# Nanobody variants against zebrafish wdr83

The target is WD repeat domain-containing protein 83 (wdr83) from Danio rerio.

Target sequence: MAFPQPRPQAPQLPQHLWRTVDCQQGAVRAVRFNADGNYLLTCGSDKSLKLWSVSRGTLLKTYSGHGYEVLDADGSYDNSQLCSCSSDKTVILWDVASGQVTRKLRGHAGKVNCVQFNEEATVMLSGSIDGTVRCWDTRSRRMEPIQILDESQDGISSLKVSEHELLTGSVDGRVRRYDLRMGQLQVDYIGSPITCVCFSRDGQCTLSSSLDSTVRLLDKSTGEMLGEYSGHVNKGYKLDCCLTDKDTHVLSCSEDGHVYYWDLVEGSLTLKLPVGKAVVQSLSFHPTEPRLLTSMEGRVQVWGAEPEDAAENES

Starting nanobody, numbered sequentially along the chain: QVQLVETGGGLVQPGGSLRLSCTASGFTFRTYMMSWVRQAPGKGLEWLSGIASGGTYTYYADSVKGRFTISRDNAKNTLYLQMNSLQPDDTAVYFCARLPEQMLQPYGSFDYWGQGTQVTVSS

Folding the sequences together gives this model.
């Protein structure tokens, strides 16, 4: 009698449309889950930031105060604060409940492409086309940055914070990782303008997308390239990439209207998700569930691993 | 007020060289991607070359690759195009153009243009 082989459980991938969110914000430049994945943020070319319930698909609050397009946003771990950044060269700290601007931070010499809280929400980090990353104290009434990182020789396109580490991607073709506790800097040369960076969920790898239409996975400690993912189109836009909730797949936006999924280990294309007929500019993966947000022009969509029962019931 | 002023055009013999300059004012030049575009008599616009805001990455159309070199001096708010091995079909008005904020690469729609400078290549 042959012994049974355990069959690997196929990962569940968000490929079924659950909801379309009617944002009415012009083009949506970025879409982001909050820390617990129950809310989403939409960054509008109409200068607005909006907060939505993921489960209900309903607008909860609109945040108005930027003078030009909102390019990125983040929510604090406790859902009490938001930060956002804009083509108006500012970073805004918002009180979620009141919708009031707590601070409007100036100093960047050009559009601010990315913003994130650290895990404790004691610091906001912002990256600009001016080539600097600026660190802002959320607890202080000071309007000056507590630190300016100016190692990049061209614009900053993306940043991510994990524990005591800051990961940045630059138009100069380099991914930089700062150990803020130890004051150390590692530089990985990709050789093409970086559009997005992120950490793996287990913290052992970094992922980068670049304008050579390639996503790369690197070992964080050695800088060794572990994977290379291509076939999508990324030639001119700041497109997002990410890893799935369980680090099984790599995702990328694409200028051809799809989100691409690759198996992390094998590097093979698993799914080419049709989102629409325009540039898919932004995506966000749920922190713990197989759920995906996409933005394409003014359309934001929520994708799940199972078909919606309501769509099957009506006839 | 955003201004882009091109200079350095003129008459040159085939095989010759010219260096175009574009002086920028009214905005923070070092934070914008820039391009050169030309329009030959009776023809549409042709994108030629672009450069990242920090100058670390440059882009060229196939028609000019190897002959033209884009550069910038962010301290002087000036964009340059060095044009070598010029031929009669390079005759055109050459424009300096600023890239809008949505893109990380220097091609696509441009939000501001200079008045242009005439380059004529003939014997």
């Amino acid at each position: 009698m042959a012994f049974p082989q355990p069959r690997p459980q196929a990962p569940q991938l968000p490929q079924h449309l659950w909801r379309t969110v009617d944002c009415q914000q012009g083009a949506v430049r970025a879409v982001r889950f909050n820390a617990d994945g129950n809310y989403l943020l939409t960054c509008g070319s109409d200068k607005s930031l909006k907060l939505w319930s993921v489960s209900r698909g309903t607008l909860l609050k609109t945040y108005s105060g930027h003078g030009y397009e909102v390019l990125d946003a983040d929510g604090s771990y406790d859902n009490s604060q938001l930060c956002s950044c804009s083509s108006d060269k500012t970073v805004i700290l918002w009180d979620v409940a009141s919708g009031q601007v707590t601070r409007k931070l100036r100093g960047h010499a050009g559009k601010v492409n990315c913003v994130q809280f650290n895990e404790e929400a004691t610091v906001m980090l912002s990256g600009s086309i001016d080539g600097t990353v600026r660190c802002w104290d959320t607890r202080s009434r000071r309007m000056e940055p507590i630190q300016i990182l100016d190692e990049s020789q061209d614009g900053i396109s993306s940043l991510k914070v994990s524990e005591h580490e800051l990961l940045t991607g630059s138009v100069d073709g380099r991914v930089r990782r700062y150990d803020l506790r130890m004051g150390q800097l590692q530089v990985d040369y990709i050789g093409s303008p970086i559009t997005c960076v992120c950490f793996s969920r287990d913290g052992q790898c970094t992922l980068s997308s670049s304008l050579d239409s390639t996503v790369r996975l690197l070992d964080k400690s050695t800088g060794e390239m572990l994977g290379e993912y291509s076939g999508h189109v990324n030639k001119g836009y700041k497109l997002d990439c990410c890893l799935t909730d369980k680090d099984t797949h790599v995702l990328s936006c694409s200028e051809d209207g799809h989100v691409y999924y690759w198996d992390l280990v094998e590097g093979s294309l698993t799914l080419k998700l049709p989102v629409g007929k325009a540039v898919v500019q932004s995506l966000s993966f749920h922190p713990t569930e197989p759920r995906l947000l996409t933005s394409m022009e003014g359309r934001v969509q929520v994708w799940g691993a199972e078909p919606e029962d309501a769509a099957e019931n009506e006839s | 007020q955003v201004q882009l002023v091109e200079t350095g055009g003129g008459l040159v013999q085939p095989g010759g060289s010219l260096r175009l300059s574009c002086t920028a004012s009214g905005f923070t030049f070092r934070t914008y991607m820039m391009s050169w575009v030309r329009q030959a008599p009776g023809k549409g616009l042709e994108w030629l070359s672009g450069i990242a805001s920090g100058g670390t990455y440059t882009y060229y159309a196939d028609s000019v690759k190897g002959r033209f070199t884009i550069s910038r001096d962010n301290a002087k708010n000036t964009l340059y195009l060095q044009m070598n091995s010029l031929q009669p079909d390079d005759t055109a008005v050459y424009f300096c153009a600023r890239l809008p904020e949505q893109m990380l690469q220097p091609y696509g729609s441009f939000d501001y243009w200079g008045q242009g400078t005439q380059v004529t290549v003939s014997s």

All structures here are predicted, and every binding outcome is computed from them rather than measured.

## M33H

Binder M33, in CDR1, makes no consistent contact with the target. Here M33H keeps predicted binding steady, and the starting design remains the baseline. H33 grazes target K111 and I129, and the pose shifts: binder T28 and R30 reach target Y68, while binder S53 and G54 lose hydrogen bonds to target D154. These changes may offset each other.

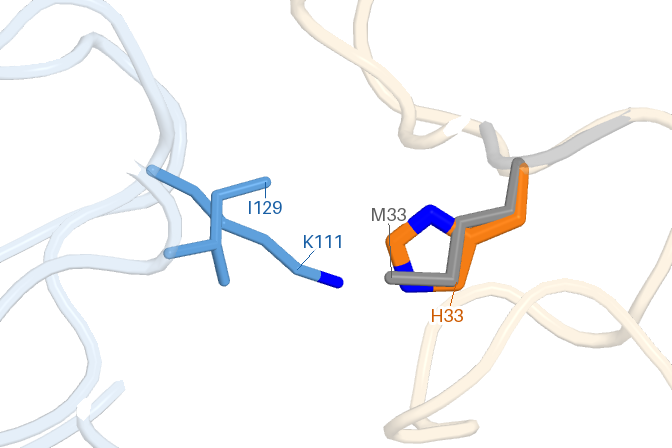
M33H beside target K111 and I129, with the old binder overlaid on the new pose (old side chain gray, new orange, target residues blue). Dashes in these pictures mark polar contacts in a single prediction; the text counts only contacts that most of the models share.

## M33W

Tryptophan replaces the same unengaged methionine. With M33W in place, the model suggests far better binding, and this design becomes the baseline. W33 rests against target V171. Its large ring probably reaches a hydrophobic surface that neither methionine nor histidine covers.

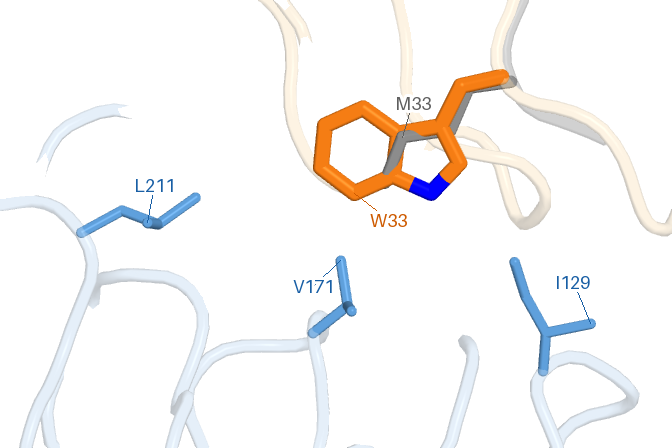
M33W with target I129, V171 and L211.

## A52H+E101Y+Q105E

In CDR2, binder A52 lightly contacts target D154 and V171. In CDR3, E101 lies against target K111 and bonds to it through the backbone, while Q105 meets target Y237. The combination is flagged for a large predicted affinity loss and is dropped. No reliable pose emerges, and the loss cannot be assigned to any one mutation.

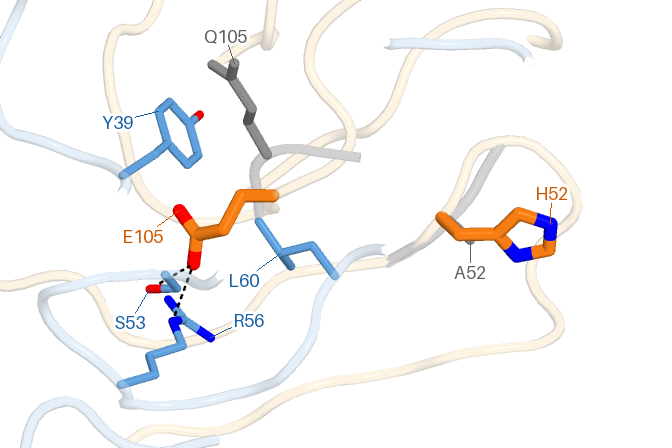
Q105E and A52H with target Y39, S53, R56 and L60, the old binder overlaid on the new pose.

## T28M+M103E+P106Q

Binder T28, in CDR1, grazes target K89 and A109. In CDR3, M103 brushes target K111 and K238, and P106 rests on target G236. The predicted verdict is an equivalent binder, so the baseline stands. Binder Q106 hydrogen-bonds to the backbone of target K235, while M28 and E103 make only marginal contact. Neighbouring CDR3 residues also gain hydrogen bonds, which may do little more than replace bonds to water.

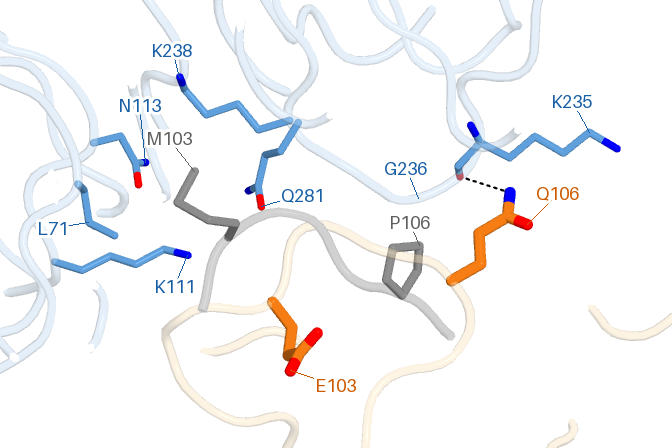
M103E and P106Q with target residues including K111, K235, G236 and K238.

## A52H+T56H+Q102D

Besides the lightly engaged A52, this design changes two well-connected binder residues. T56, in CDR2, contacts target Q153 and D172 and bonds to D154 through backbone and side chain. Q102, in CDR3, hydrogen-bonds to target R29 and E69. For computed binding, the result is a large loss relative to the baseline, which is retained. The pose is uncertain. Both designs containing A52H fare badly, which could reflect crowding near target D154, but neither isolates that mutation.

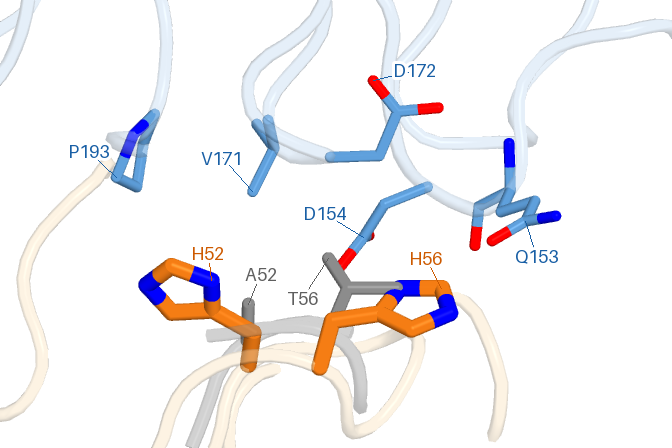
T56H and A52H with target Q153, D154, V171, D172 and P193.

## A52S+M103W+L104H

Binder A52 and M103 make only glancing contacts, while L104, in CDR3, lies against target Y237. Here the mutations raise predicted binding, and all three join the baseline. S52 adds a hydrogen bond to target D154. W103 spreads across target S157, V171, T195, L211, Y237 and K238, whereas H104 only skims target R29 and G236. A small hydroxyl suits the aspartate and a broad ring suits the partly nonpolar patch, so either may contribute, but their effects are not separated.

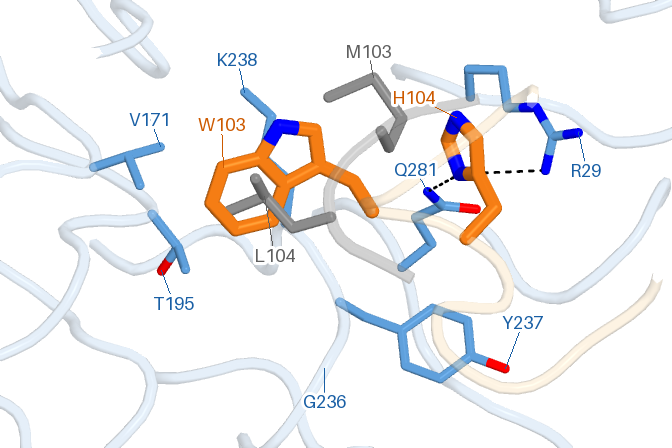
M103W and L104H with target residues including R29, V171, T195, Y237 and K238.

## H104M

Binder H104 sits at the margin of target R29 and G236. With H104M in place, the modelled binder plausibly binds about as well, and histidine stays. M104 rests on target G236 and forms a backbone-to-backbone hydrogen bond with it. Meanwhile target Y237 loses contact with binder W103 and gains binder P106, suggesting an even trade.

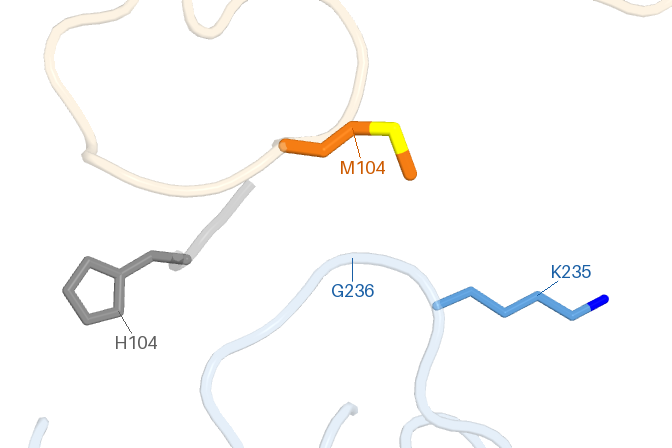
H104M with target K235 and G236, the old binder overlaid on the new pose.

## Q102R

In the current baseline, binder Q102 only brushes target K111, I129 and G236. Q102R is flagged as probably neutral for predicted affinity and is not carried forward. R102 contacts target G236 and bonds to its backbone, and binder W103 and H104 reach target Q281. The cost of ordering a long, charged side chain may cancel these additions.

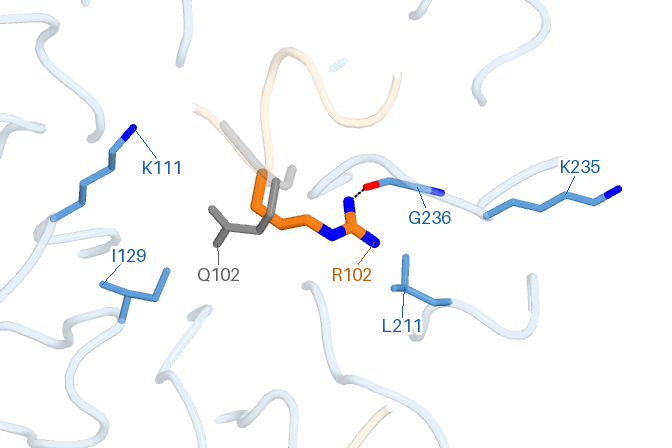
Q102R with target K111, I129, L211, K235 and G236.

## W33K+H104L

Binder W33 covers target V171, and H104 lightly contacts target R29 and G236. The predicted verdict is a severely impaired binder, and the baseline is unchanged. The variant has no dependable pose. W33K is the likelier cause, since it puts a charge in place of a hydrophobic contact and leucine is tolerated at 104 in earlier designs, but it is not tested alone.

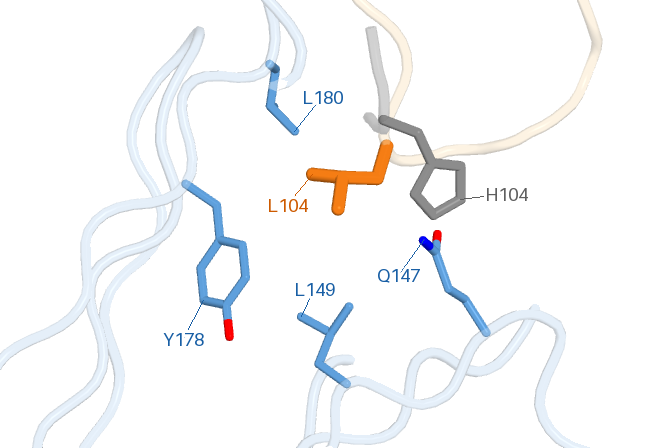
H104L with target Q147, L149, Y178 and L180, the old binder overlaid on the new pose.

## G54Y

Binder G54, in CDR2, hydrogen-bonds through its backbone to target D154. Computed binding for G54Y shows a large loss against the baseline, so glycine stays. The model cannot place the binder with confidence. A side chain here may distort the turn that presents the CDR2 backbone to the aspartate.

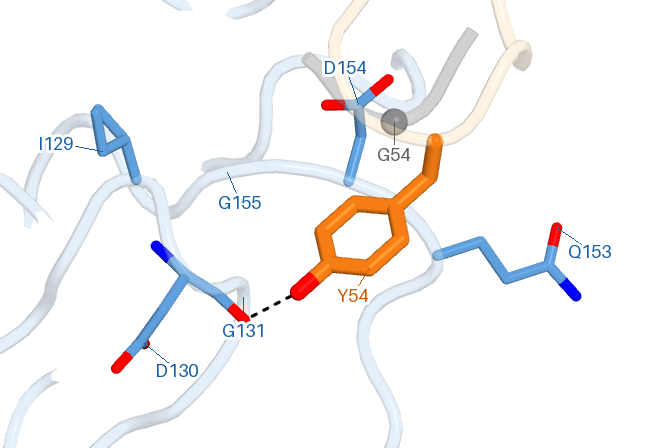
G54Y with target I129, D130, G131, Q153, D154 and G155.

## G54N

The smaller, polar asparagine now replaces the glycine that bonds to target D154. Here G54N sharply lowers predicted binding and is discarded. Again no pose is reliable. Since two quite different side chains both fail, the loop probably depends on glycine's minimal size or backbone freedom.

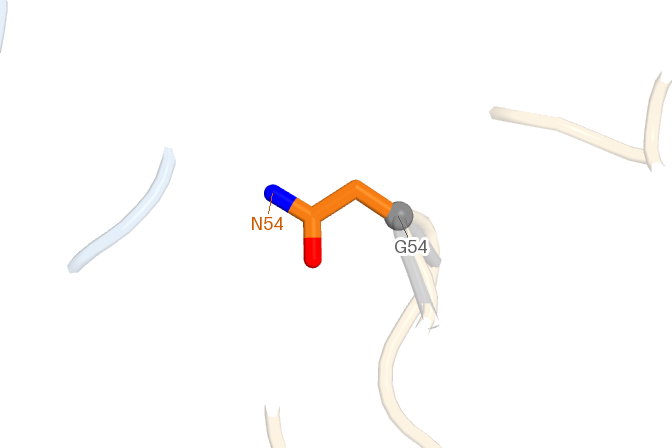
G54N with the old binder overlaid on the new pose and no target residues drawn.

## Q102T

This design returns to binder Q102 and its faint contacts with target K111, I129 and G236. With Q102T in place, the binder is expected to bind better, and it becomes the baseline. T102 grazes the same residues, and binder P106 gains contact with target Y237. The contacts at 102 do not explain the gain, though a short, branched side chain might steady CDR3 in a way that glutamine and arginine do not.

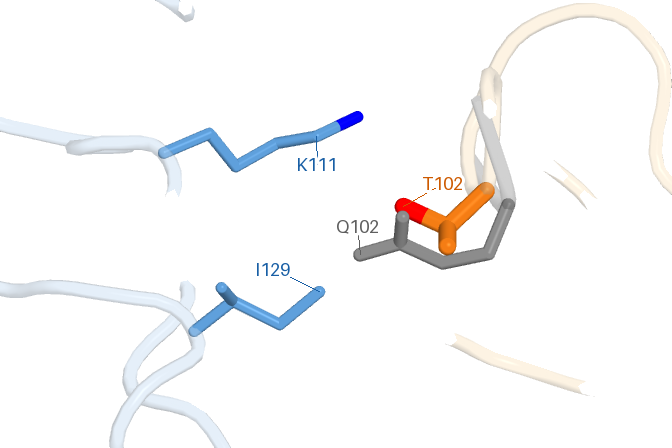
Q102T with target K111 and I129.

## G55Y+Y57L+W103L

In CDR2, the backbone of binder G55 bonds to target D154, and Y57 lies against target P193 and L211. Binder W103 covers target V171, T195, L211, Y237 and K238. The combination is flagged for a large loss of predicted affinity and is set aside. Y55 keeps the backbone bond, and L57 contacts target V171 and P193. L103 gains backbone hydrogen bonds to target K238 and Q281 but no longer covers V171 or T195. Losing two aromatic surfaces may outweigh the new bonds, although strain from G55Y could also contribute.

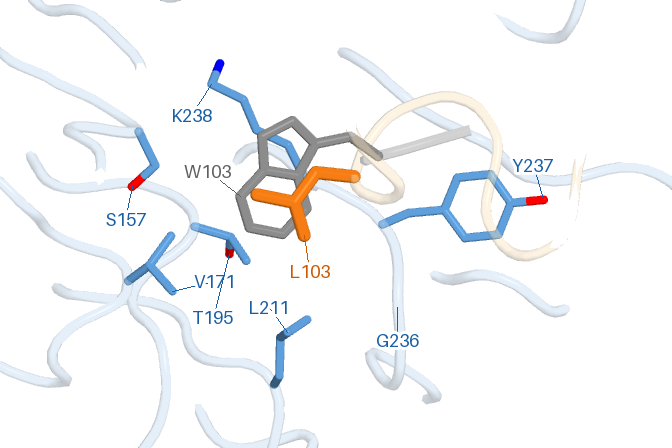
W103L with target residues including V171, T195, L211, Y237 and K238.

## E101R

Binder E101 sits close to target E69, another negative charge, and E101R reverses the charge on the binder side. The predicted verdict is a much weaker binder, so glutamate is kept. No trustworthy pose results, and the baseline contacts do not explain the loss, since removing a repulsion would ordinarily help. One possibility is that arginine is too large, or too positive, near target K111.

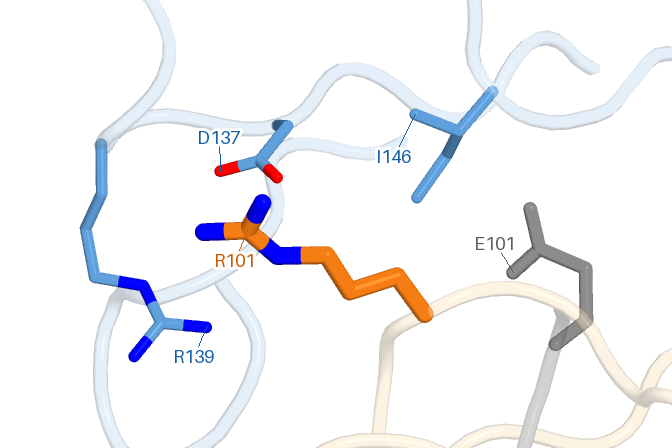
E101R with target D137, R139 and I146, the old binder overlaid on the new pose.

## M33W+A52S+Q102T+M103W+L104H

The best design overall carries these five mutations. It is predicted to bind far better than the starting nanobody, and its interface is modelled with confidence.

Final sequence: QVQLVETGGGLVQPGGSLRLSCTASGFTFRTYWMSWVRQAPGKGLEWLSGISSGGTYTYYADSVKGRFTISRDNAKNTLYLQMNSLQPDDTAVYFCARLPETWHQPYGSFDYWGQGTQVTVSS

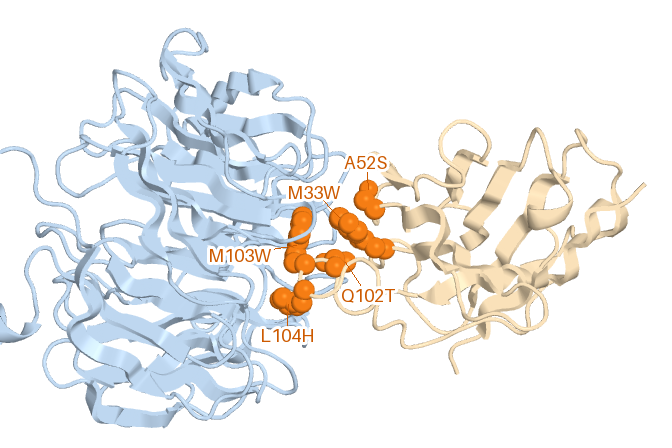
The whole final complex, with the target pale blue, the binder pale orange and side chains that differ from the start as orange spheres.

The predictions favor a binder whose CDR2 surrounds target D154 with hydrogen bonds from S52, S53, G54, G55 and T56. Small residues suit this loop, particularly glycine at 54. They also favor large aromatics on the neighbouring hydrophobic surface: binder W33 on target V171, Y57 on target P193 and L211, and W103 across target V171, T195, L211, Y237 and K238. Of these aromatics, only W33 has its benefit isolated. In CDR3, threonine is preferred at 102, glutamate is best retained at 101, and 104 accepts histidine or methionine.

The models argue against tyrosine or asparagine at binder position 54 and against reversing the charge at 101. Less directly, the combined mutations caution against lysine at 33, histidine at 52 and leucine in place of the rings at 57 and 103. Extra hydrogen bonds from CDR3 to target K235 or G236 bring no predicted gain in these designs.